User: The target is a putative 2Fe-2S ferredoxin from Sphingomonadales: MPKVTYRPVNGDAITVDAFPDMTLMEIALCNDIPGIVGLCGGICSCATCHVYIDDAWVARLPQPTGEERDMVDGLDNARPTSRLGCQVTVTDALDGLVVEVAEEA

The starting antibody Fv, with heavy (HC) and light (LC) chains each numbered sequentially, is: VH: EVQLLESGGGLVQPGGSLRLSCAASGFTFIRYPMAWVRQAPGKGLEWVSRIMLNPNIKHYADSVKGRFTISRDNSKNTLYLQMNSLRAEDTAVYYCAGGGPRRPYGGSSILLPSYSHWGQGTLVTVSS VL: DIQMTQSPSSLSASVGDRVTITCRASQSIYNNLAWYQQKPGKAPKLLIYKASYLQTGVPSRFSGSGSGTEFSLTISGLQPDDFATYYCQQSQDTKYTFGQGTKVEIK

Structure prediction before any mutation:
Amino acid sequence: MPKVTYRPVNGDAITVDAFPDMTLMEIALCNDIPGIVGLCGGICSCATCHVYIDDAWVARLPQPTGEERDMVDGLDNARPTSRLGCQVTVTDALDGLVVEVAEEA
Amino acid sequence: EVQLLESGGGLVQPGGSLRLSCAASGFTFIRYPMAWVRQAPGKGLEWVSRIMLNPNIKHYADSVKGRFTISRDNSKNTLYLQMNSLRAEDTAVYYCAGGGPRRPYGGSSILLPSYSHWGQGTLVTVSS
Amino acid sequence: DIQMTQSPSSLSASVGDRVTITCRASQSIYNNLAWYQQKPGKAPKLLIYKASYLQTGVPSRFSGSGSGTEFSLTISGLQPDDFATYYCQQSQDTKYTFGQGTKVEIK
């Protein structure tokens, strides 16, 4: 099973096992990762699953859709590495993925 | 066929201990958070504890924190509740609960825990 | 902790009636609410999740609505099988508290 590491705003990094068919938001909610809320349930209409992808991993992820980019571009704390966790599906190729949980905007 | 089967209930004196087990079958146990929910005779449902996919991530109701320990053995598809320092107010039917709704969503699945699978419960009676 | 308050605590109704049960949260839980049905001596059964989504196998006469702090479960055209106790549950915080329950009885 691929492993994903979440770095919360406050607290220690948390590494969890993932199934390849889960999104970063689903994994976080199934493991109560601090700071991931998922208000819209993964339909890309809110930004409560905002994460920053570690620099070592950014190039390995698919580019965000226009909807995701529009949501992220509206956030005061957006970075070039910003993604919405509901839009990133973990695959075996992403084993060892590291993300930082964003502060609520 | 999904089944959750609780065992380990019984009569125990105040201050005693019991270990409840919940054997799971018919679904991929390791993919789901699990929980214990109890119901005192004639009363409503009370959430007791839940455990995440990472078995070190656990949460407890204040009424049981420090006395009860939830755990899971993914190799045996079994959920546990170790109950120590039992009190009369712990008398209840204890349900094992887990799973979640699966909803197609452009290929996505369930995002938040709601308990779609329940056992029939095991009775714990704490009495002198 | 997030407190969940149901009303009414009980109601009497006839087959064919439309009944509505409400659930109020002490703080916003957004749409993180589920409804369960329980019959005497039986385990609870999930009816509604995420405030408004119907669980597989649940009849369409059940519907849920609401967001934030106020939620409703509506049964349109009450059937004999629907006489039971209904519970709401929040999943917003780490402690998944239930409402106190609403008993629906035969009039």

Advisor: Every structure and binding outcome here is predicted, not measured.

User: The first trial combines HC Ser108Gly, HC Ile110Thr and LC Tyr30Pro. Ser108 grazes target Thr23 and Glu26, Ile110 grazes Glu26, and Tyr30 rests against target Leu39. How would you characterise the outcome?

Advisor: Predicted binding is impaired, so the starting design remains the baseline. The variant has no reliable placement on the target. Shrinking three side chains may remove too much contact surface.

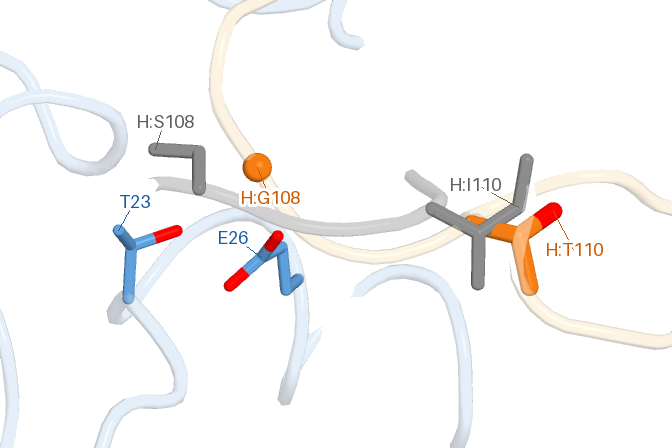
HC Ile110Thr and Ser108Gly near target Thr23 and Glu26, with old side chains gray, new ones orange and target residues blue. Only one of the repeated predictions is pictured each time, with dashes for its possible hydrogen bonds; only those that persist from model to model count as bonds in the text.

User: Do HC Pro104Leu, Tyr105Val and Ser109Asn improve recognition? In this CDR-H3 stretch, Pro104 has no steady contact, Tyr105 lies against target Gly42, and Ser109 brushes target Glu26.

Advisor: Yes, predicted recognition improves greatly, and this becomes the baseline. Leu104 stays off the target, Val105 meets target Met25, and the Asn109 backbone hydrogen-bonds to Glu26. HC Gly106 gains a backbone hydrogen bond to target Gln87, while HC Ser108 bonds to target Thr23 and presses against Glu26. The loop probably seats better as a whole, though no single substitution can take the credit.

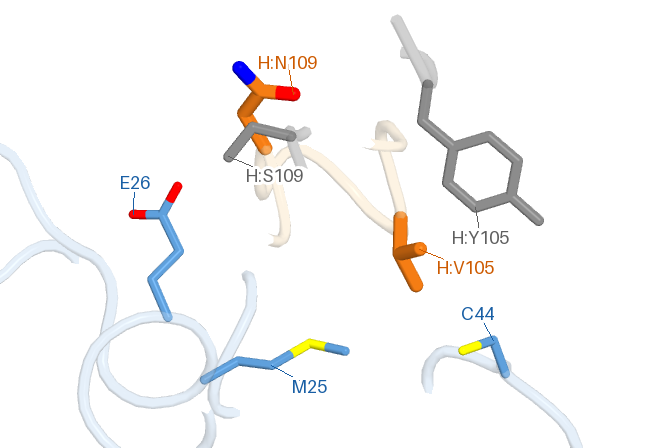
HC Tyr105Val and Ser109Asn beside target Met25, Glu26 and Cys44.

User: HC Val105Asn with LC Asn31Tyr: good idea or bad? Val105 touches target Met25, while LC Asn31 has no steady partner.

Advisor: Bad idea: predicted binding drops sharply, and the baseline stays. No dependable binding mode emerges. Polar asparagine may suit the greasy methionine poorly, or the added tyrosine may crowd the interface.

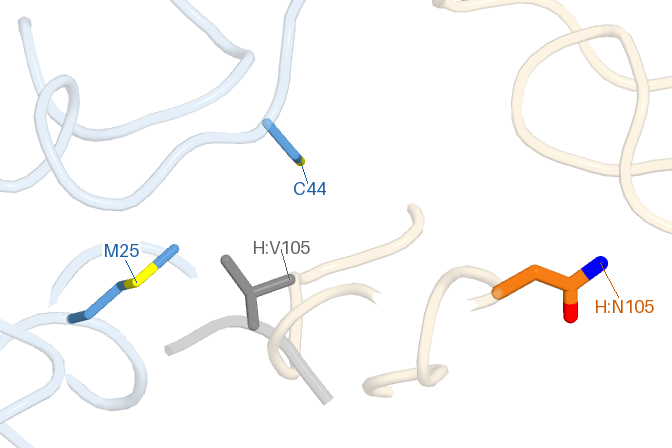
HC Val105Asn beside target Met25 and Cys44.

User: Before I order HC Arg31Gly with Arg50Pro, do they hurt binding? Arg31 in CDR-H1 leans on target Phe19 and forms a salt bridge with Asp21; Arg50 in CDR-H2 forms one with target Asp32.

Advisor: Yes, predicted binding suffers badly, so neither is kept. The placement becomes uncertain. Both salt-bridging side chains are gone, and proline may also distort the strand leading into CDR-H2.

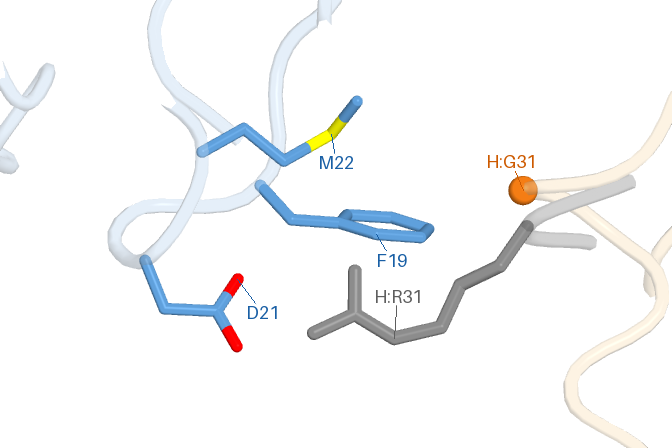
HC Arg31Gly near target Phe19, Asp21 and Met22.

User: Suppose someone swaps in HC Arg31Met and Val105Gly, where the old residues meet target Phe19 and Asp21, and target Met25, respectively. An upgrade?

Advisor: No, a large predicted downgrade with no trustworthy pose, and the baseline holds. Methionine keeps length but lacks charge, while glycine offers Met25 no side chain. Either loss could matter.

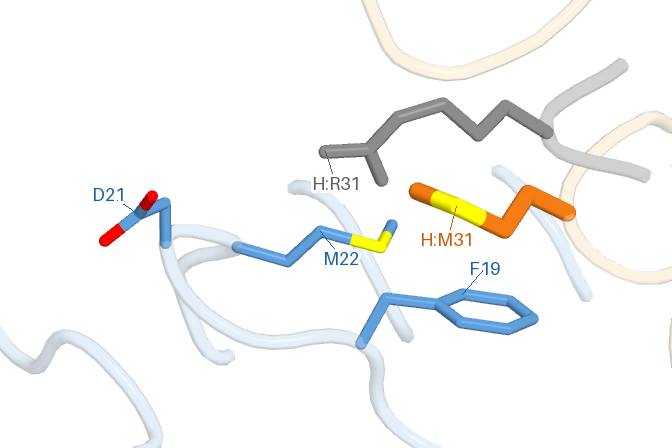
HC Arg31Met near target Phe19, Asp21 and Met22.

User: Predict the effect of HC Ile30Pro, Arg31Ile and Met52Val on complex formation. Ile30 and Arg31 share target Phe19, Arg31 also pairs with Asp21, and Met52 spans target Cys30, Asn31 and Asp32.

Advisor: Complex formation is predicted to be strongly disfavoured, and the baseline stands. No pose is convincing. Short, branched side chains may lack the reach of arginine and methionine.

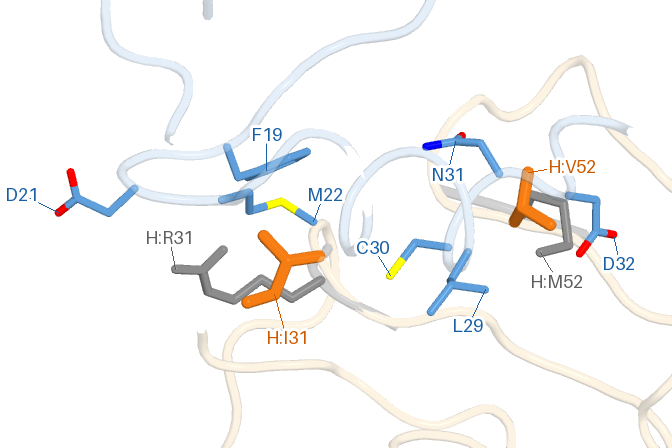
HC Met52Val and Arg31Ile around target Phe19, Asp21 and Cys30 to Asp32.

User: Characterise HC Ile110Thr, HC Leu111Phe and LC Tyr30His. Ile110 now sits against target Met25, Glu26 and Leu29, Leu111 against target Cys30, and Tyr30 has no steady contact.

Advisor: Modelled binding is impaired, so the baseline remains. Thr110 retains only Glu26, Phe111 still meets Cys30, and His30 reaches target Leu39. The pose shifts, bringing HC Pro33 onto Cys30 but breaking hydrogen bonds from HC Gly106 and Ser108 to target Gln87, Thr23 and Cys86. Losing hydrophobic contact at position 110 may unseat the loop.

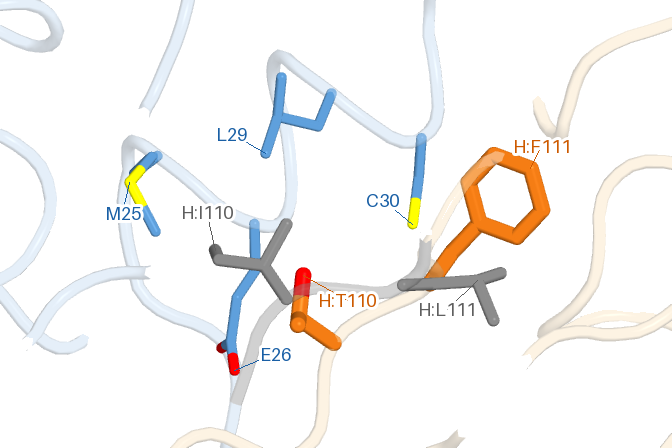
HC Ile110Thr and Leu111Phe beside target Met25, Glu26, Leu29 and Cys30.

User: Does HC Arg31Ile with Asn109Pro improve recognition? Arg31 engages target Phe19 and Asp21, and the Asn109 backbone bonds to target Glu26.

Advisor: No, predicted recognition worsens greatly, and both are dropped. The antibody finds no clear position. Isoleucine cannot form a salt bridge, and proline lacks the backbone NH that probably supplies the bond to Glu26.

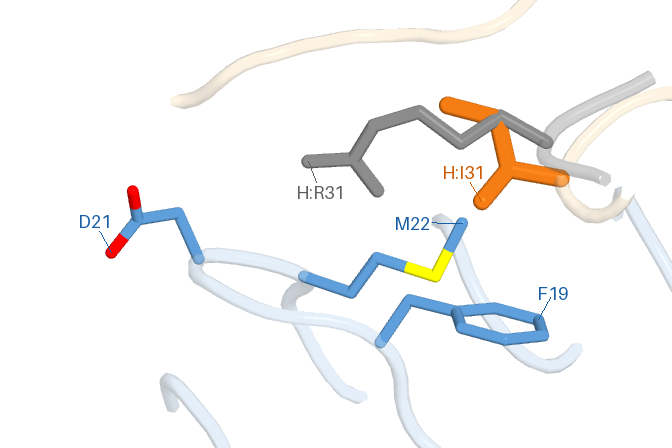
HC Arg31Ile near target Phe19, Asp21 and Met22.

User: HC Ile30Arg, Arg31Ile and Met52Val: good idea or bad? The old residues cover target Phe19, Asp21 and Cys30 to Asp32.

Advisor: Bad idea, with far weaker predicted binding and an unresolved pose, so the baseline stays. An arginine one position earlier apparently cannot make up for the other two substitutions.

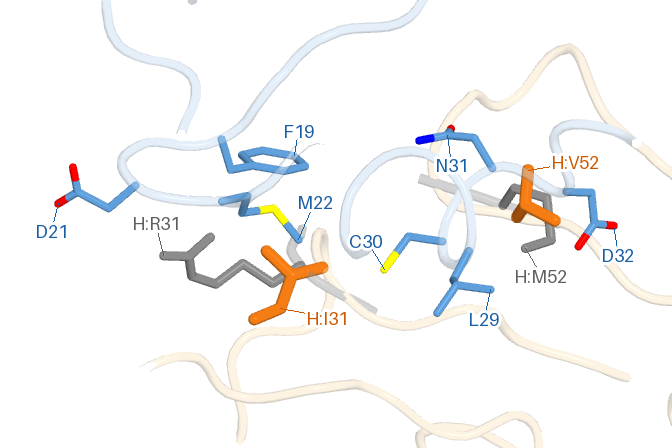
HC Met52Val and Arg31Ile around target Phe19, Asp21 and Cys30 to Asp32.

User: Would HC Arg50Asn with Leu53Trp hurt binding? Arg50 pairs with target Asp32, and Leu53 nestles against target Cys30, with a hydrogen bond between their backbones.

Advisor: Yes, predicted binding suffers heavily, and neither is kept. No reliable complex appears. Asparagine gives up the charge pairing, and tryptophan may be too bulky for such a close approach.

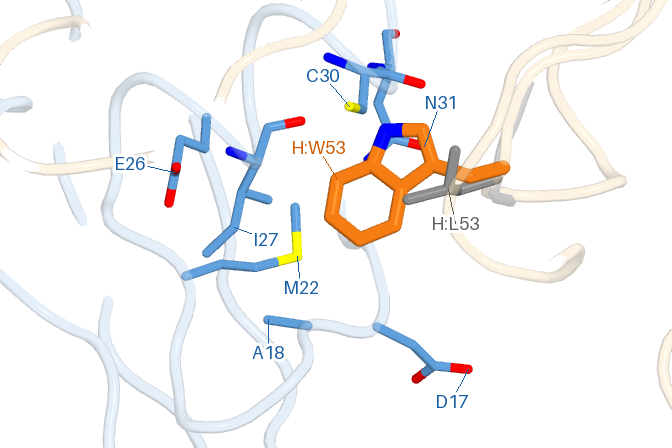
HC Leu53Trp among target Met22, Glu26, Ile27, Cys30 and Asn31.

User: Would HC Met52Val with Ile110Phe be an upgrade? Met52 covers target Cys30 to Asp32, and Ile110 covers target Met25, Glu26 and Leu29.

Advisor: No, a steep predicted downgrade that leaves the baseline in place. The pose is again uncertain. Valine may underfill one site while the rigid phenyl ring overfills the other.

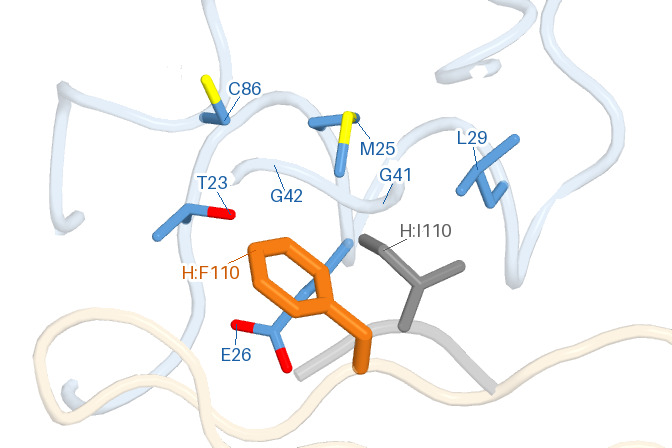
HC Ile110Phe near target Thr23, Met25, Glu26 and Leu29.

User: Predict complex formation with HC Ile30Pro and Asn54Glu. Ile30 touches target Phe19. Asn54 hydrogen-bonds to the target Thr15 backbone, contacts Val16, and bonds through its own backbone to target Asn31.

Advisor: Complex formation is predicted to be favoured, making this the baseline. Pro30 keeps Phe19. Glu54 keeps Val16 and Asn31, but loses the Thr15 bond and sits near the like-charged target Asp17. These contacts don't explain the gain, although proline might helpfully stiffen CDR-H1.

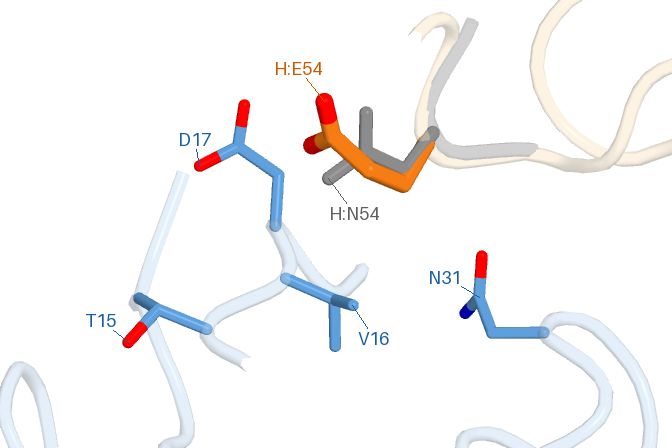
HC Asn54Glu beside target Thr15, Val16, Asp17 and Asn31.

User: Characterise LC Tyr30His with Lys50Asn. Tyr30 has no steady contact, and Lys50 in CDR-L2 only skims target Leu39.

Advisor: Predicted binding improves, and both join the baseline. His30 makes no steady contact, and Asn50 skims target Gly41. HC Val105 regains contact with target Met25, while HC Leu53 loses a backbone bond to target Asn31. The benefit may be indirect, with smaller LC side chains letting CDR-H3 settle.

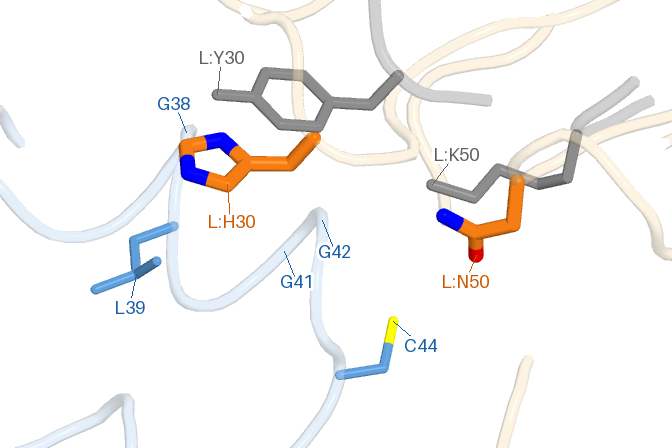
LC Tyr30His and Lys50Asn near target Gly38, Leu39, Gly41, Gly42 and Cys44.

User: Do HC Ile57Arg and Val105Trp improve recognition? Ile57 rests on target Asn31, and Val105 now fits against target Met25, Cys44 and Ser45.

Advisor: No, predicted recognition is much worse, and the baseline holds. Arg57 adds target Ile14 and hydrogen bonds to the Asn31 and Asp32 backbones. Trp105 keeps Met25 and Cys44, trading Ser45 for Gly42 and Ile43. HC Leu53 and Glu54 gain contacts too. The added contacts don't explain the loss, but tryptophan may strain a site better suited to valine.

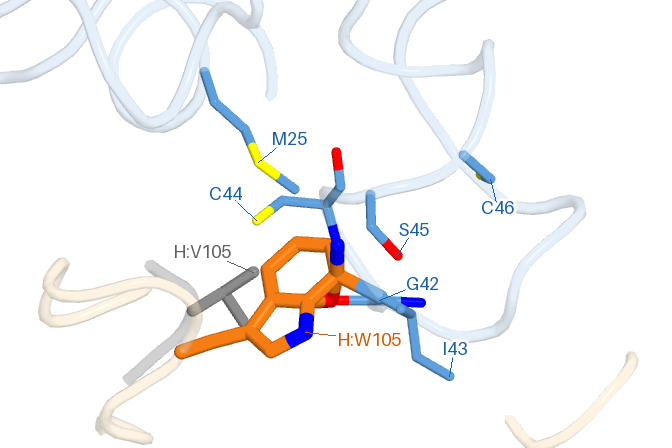
HC Val105Trp beside target Met25 and Gly42 to Cys46.

User: HC Arg103Lys, HC Val105Met and LC Tyr96Lys: good idea or bad? Only Val105 has steady contacts, with target Met25, Cys44 and Ser45.

Advisor: Bad idea: predicted affinity falls steeply, so the baseline stays. Neither lysine engages the target, and Met105 meets target Gly38 instead. HC Leu53 gains contacts, but HC Ser108 loses its packing against target Thr23 and Cys86, and HC Asn109 its bond to Glu26. The longer side chain may displace the loop, though the lysines could contribute.

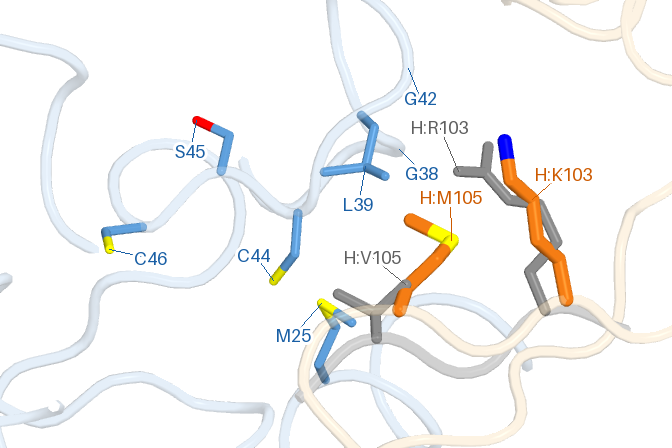
HC Val105Met and Arg103Lys near target Met25, Gly38, Cys44 and Ser45.

User: Do HC Arg31Tyr and LC Asn31His hurt binding? Arg31 now contacts only target Phe19, while LC Asn31 in CDR-L1 touches target Gly42 and hydrogen-bonds to its backbone.

Advisor: Yes, predicted binding suffers greatly, and both are discarded. Tyr31 still meets Phe19, but His31 has no steady partner. The lost Gly42 bond is a plausible cause, although every trial replacing HC Arg31 also fares poorly.

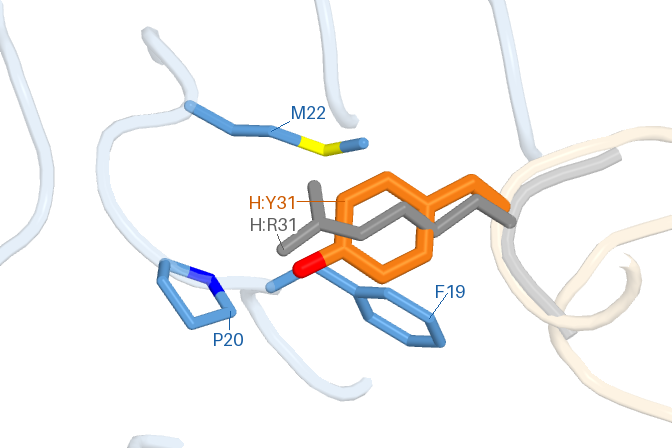
HC Arg31Tyr beside target Phe19, Pro20 and Met22.

User: Would HC Pro33Ser, Met52Val and Asn109Pro be an upgrade? Pro33 grazes target Cys30, Met52 spans Cys30 to Asp32, and the Asn109 backbone bonds to target Glu26.

Advisor: No, a major predicted downgrade, so the baseline stands. Ser33 still grazes Cys30, Val52 no longer reaches it, and Pro109 merely brushes Glu26. HC Ile110 picks up Glu26, but HC Leu53 and Ser108 lose their bonds to target Cys30 and Thr23. Both CDR-H2 and CDR-H3 seem to loosen.

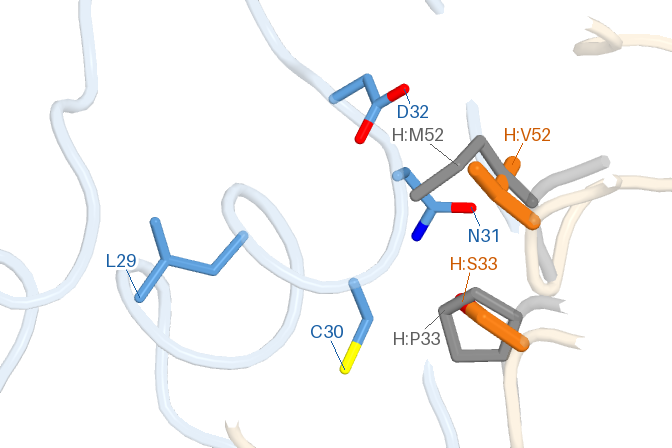
HC Met52Val and Pro33Ser beside target Leu29 to Asp32.

User: Predict complex formation with HC Gly106Ser and Ile110Gly. The Gly106 backbone bonds to target Gln87, and Ile110 lies against target Met25, Leu29 and Cys44.

Advisor: It is predicted to be strongly disfavoured, and the baseline remains. Ser106 only grazes target Gly41, and Gly110 has no steady contact. The pose shifts, separating HC Val105 from Met25 and HC Ser108 from target Thr23. The loop probably loses a hydrophobic anchor, and serine may resist a turn that glycine allows.

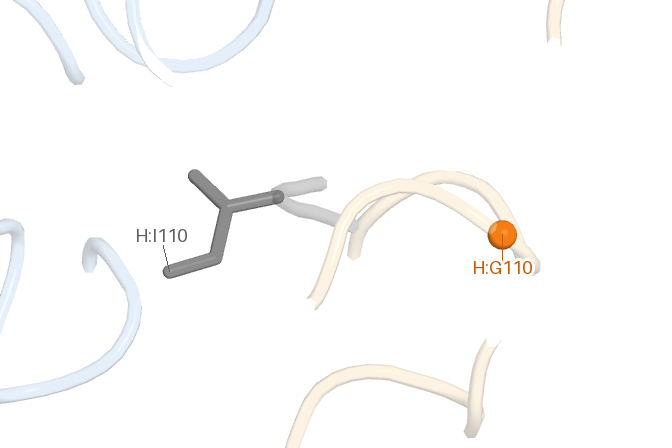
HC Ile110Gly, with no target residue close enough to draw.

User: Which design is best overall, and what does this target want?

Advisor: The best carries HC Ile30Pro, Asn54Glu, Pro104Leu, Tyr105Val and Ser109Asn, plus LC Tyr30His and Lys50Asn. Its interface is confidently modelled, and its predicted binding is far better than at the start: VH: EVQLLESGGGLVQPGGSLRLSCAASGFTFPRYPMAWVRQAPGKGLEWVSRIMLEPNIKHYADSVKGRFTISRDNSKNTLYLQMNSLRAEDTAVYYCAGGGPRRLVGGSNILLPSYSHWGQGTLVTVSS VL: DIQMTQSPSSLSASVGDRVTITCRASQSIHNNLAWYQQKPGKAPKLLIYNASYLQTGVPSRFSGSGSGTEFSLTISGLQPDDFATYYCQQSQDTKYTFGQGTKVEIK

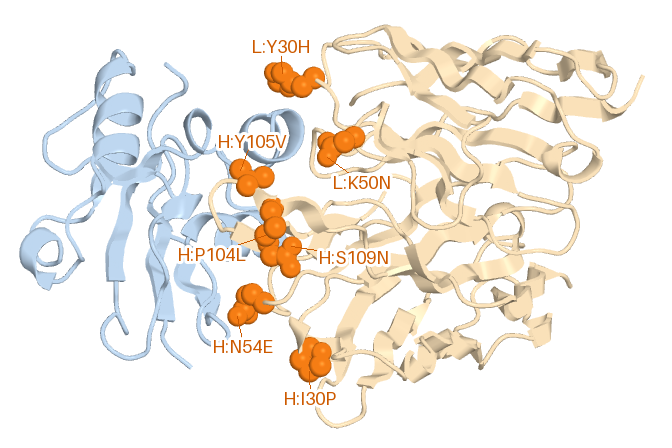
The final complex, target pale blue and binder pale orange, with side chains that differ from the start as orange spheres.

The predictions favour compact, branched hydrophobic residues at HC 105 and 110, against target Met25, Leu29, Cys44 and Ser45. Around them, HC Gly106, Ser108 and Asn109 hydrogen-bond to target Gln87, Thr23, Cys86 and Glu26.

At target Cys30 to Asp32, they favour the long, flexible HC Met52, aliphatic Leu53, Ile57 and Leu111, positively charged Arg50 and hydrogen-bonding His59. HC Arg31 covers target Phe19, and the small amides of LC Asn31 and Asn32 bond to the target Gly42 backbone.

Substitutions always come in groups here, so individual preferences remain inferences. The predictions argue against replacing HC Arg31 or Arg50, shortening Met52, putting proline at 109, or placing aromatic, polar or glycine residues at 105 and 110. They favour a snug CDR-H3 with its hydrogen bonds intact over simply adding contacts.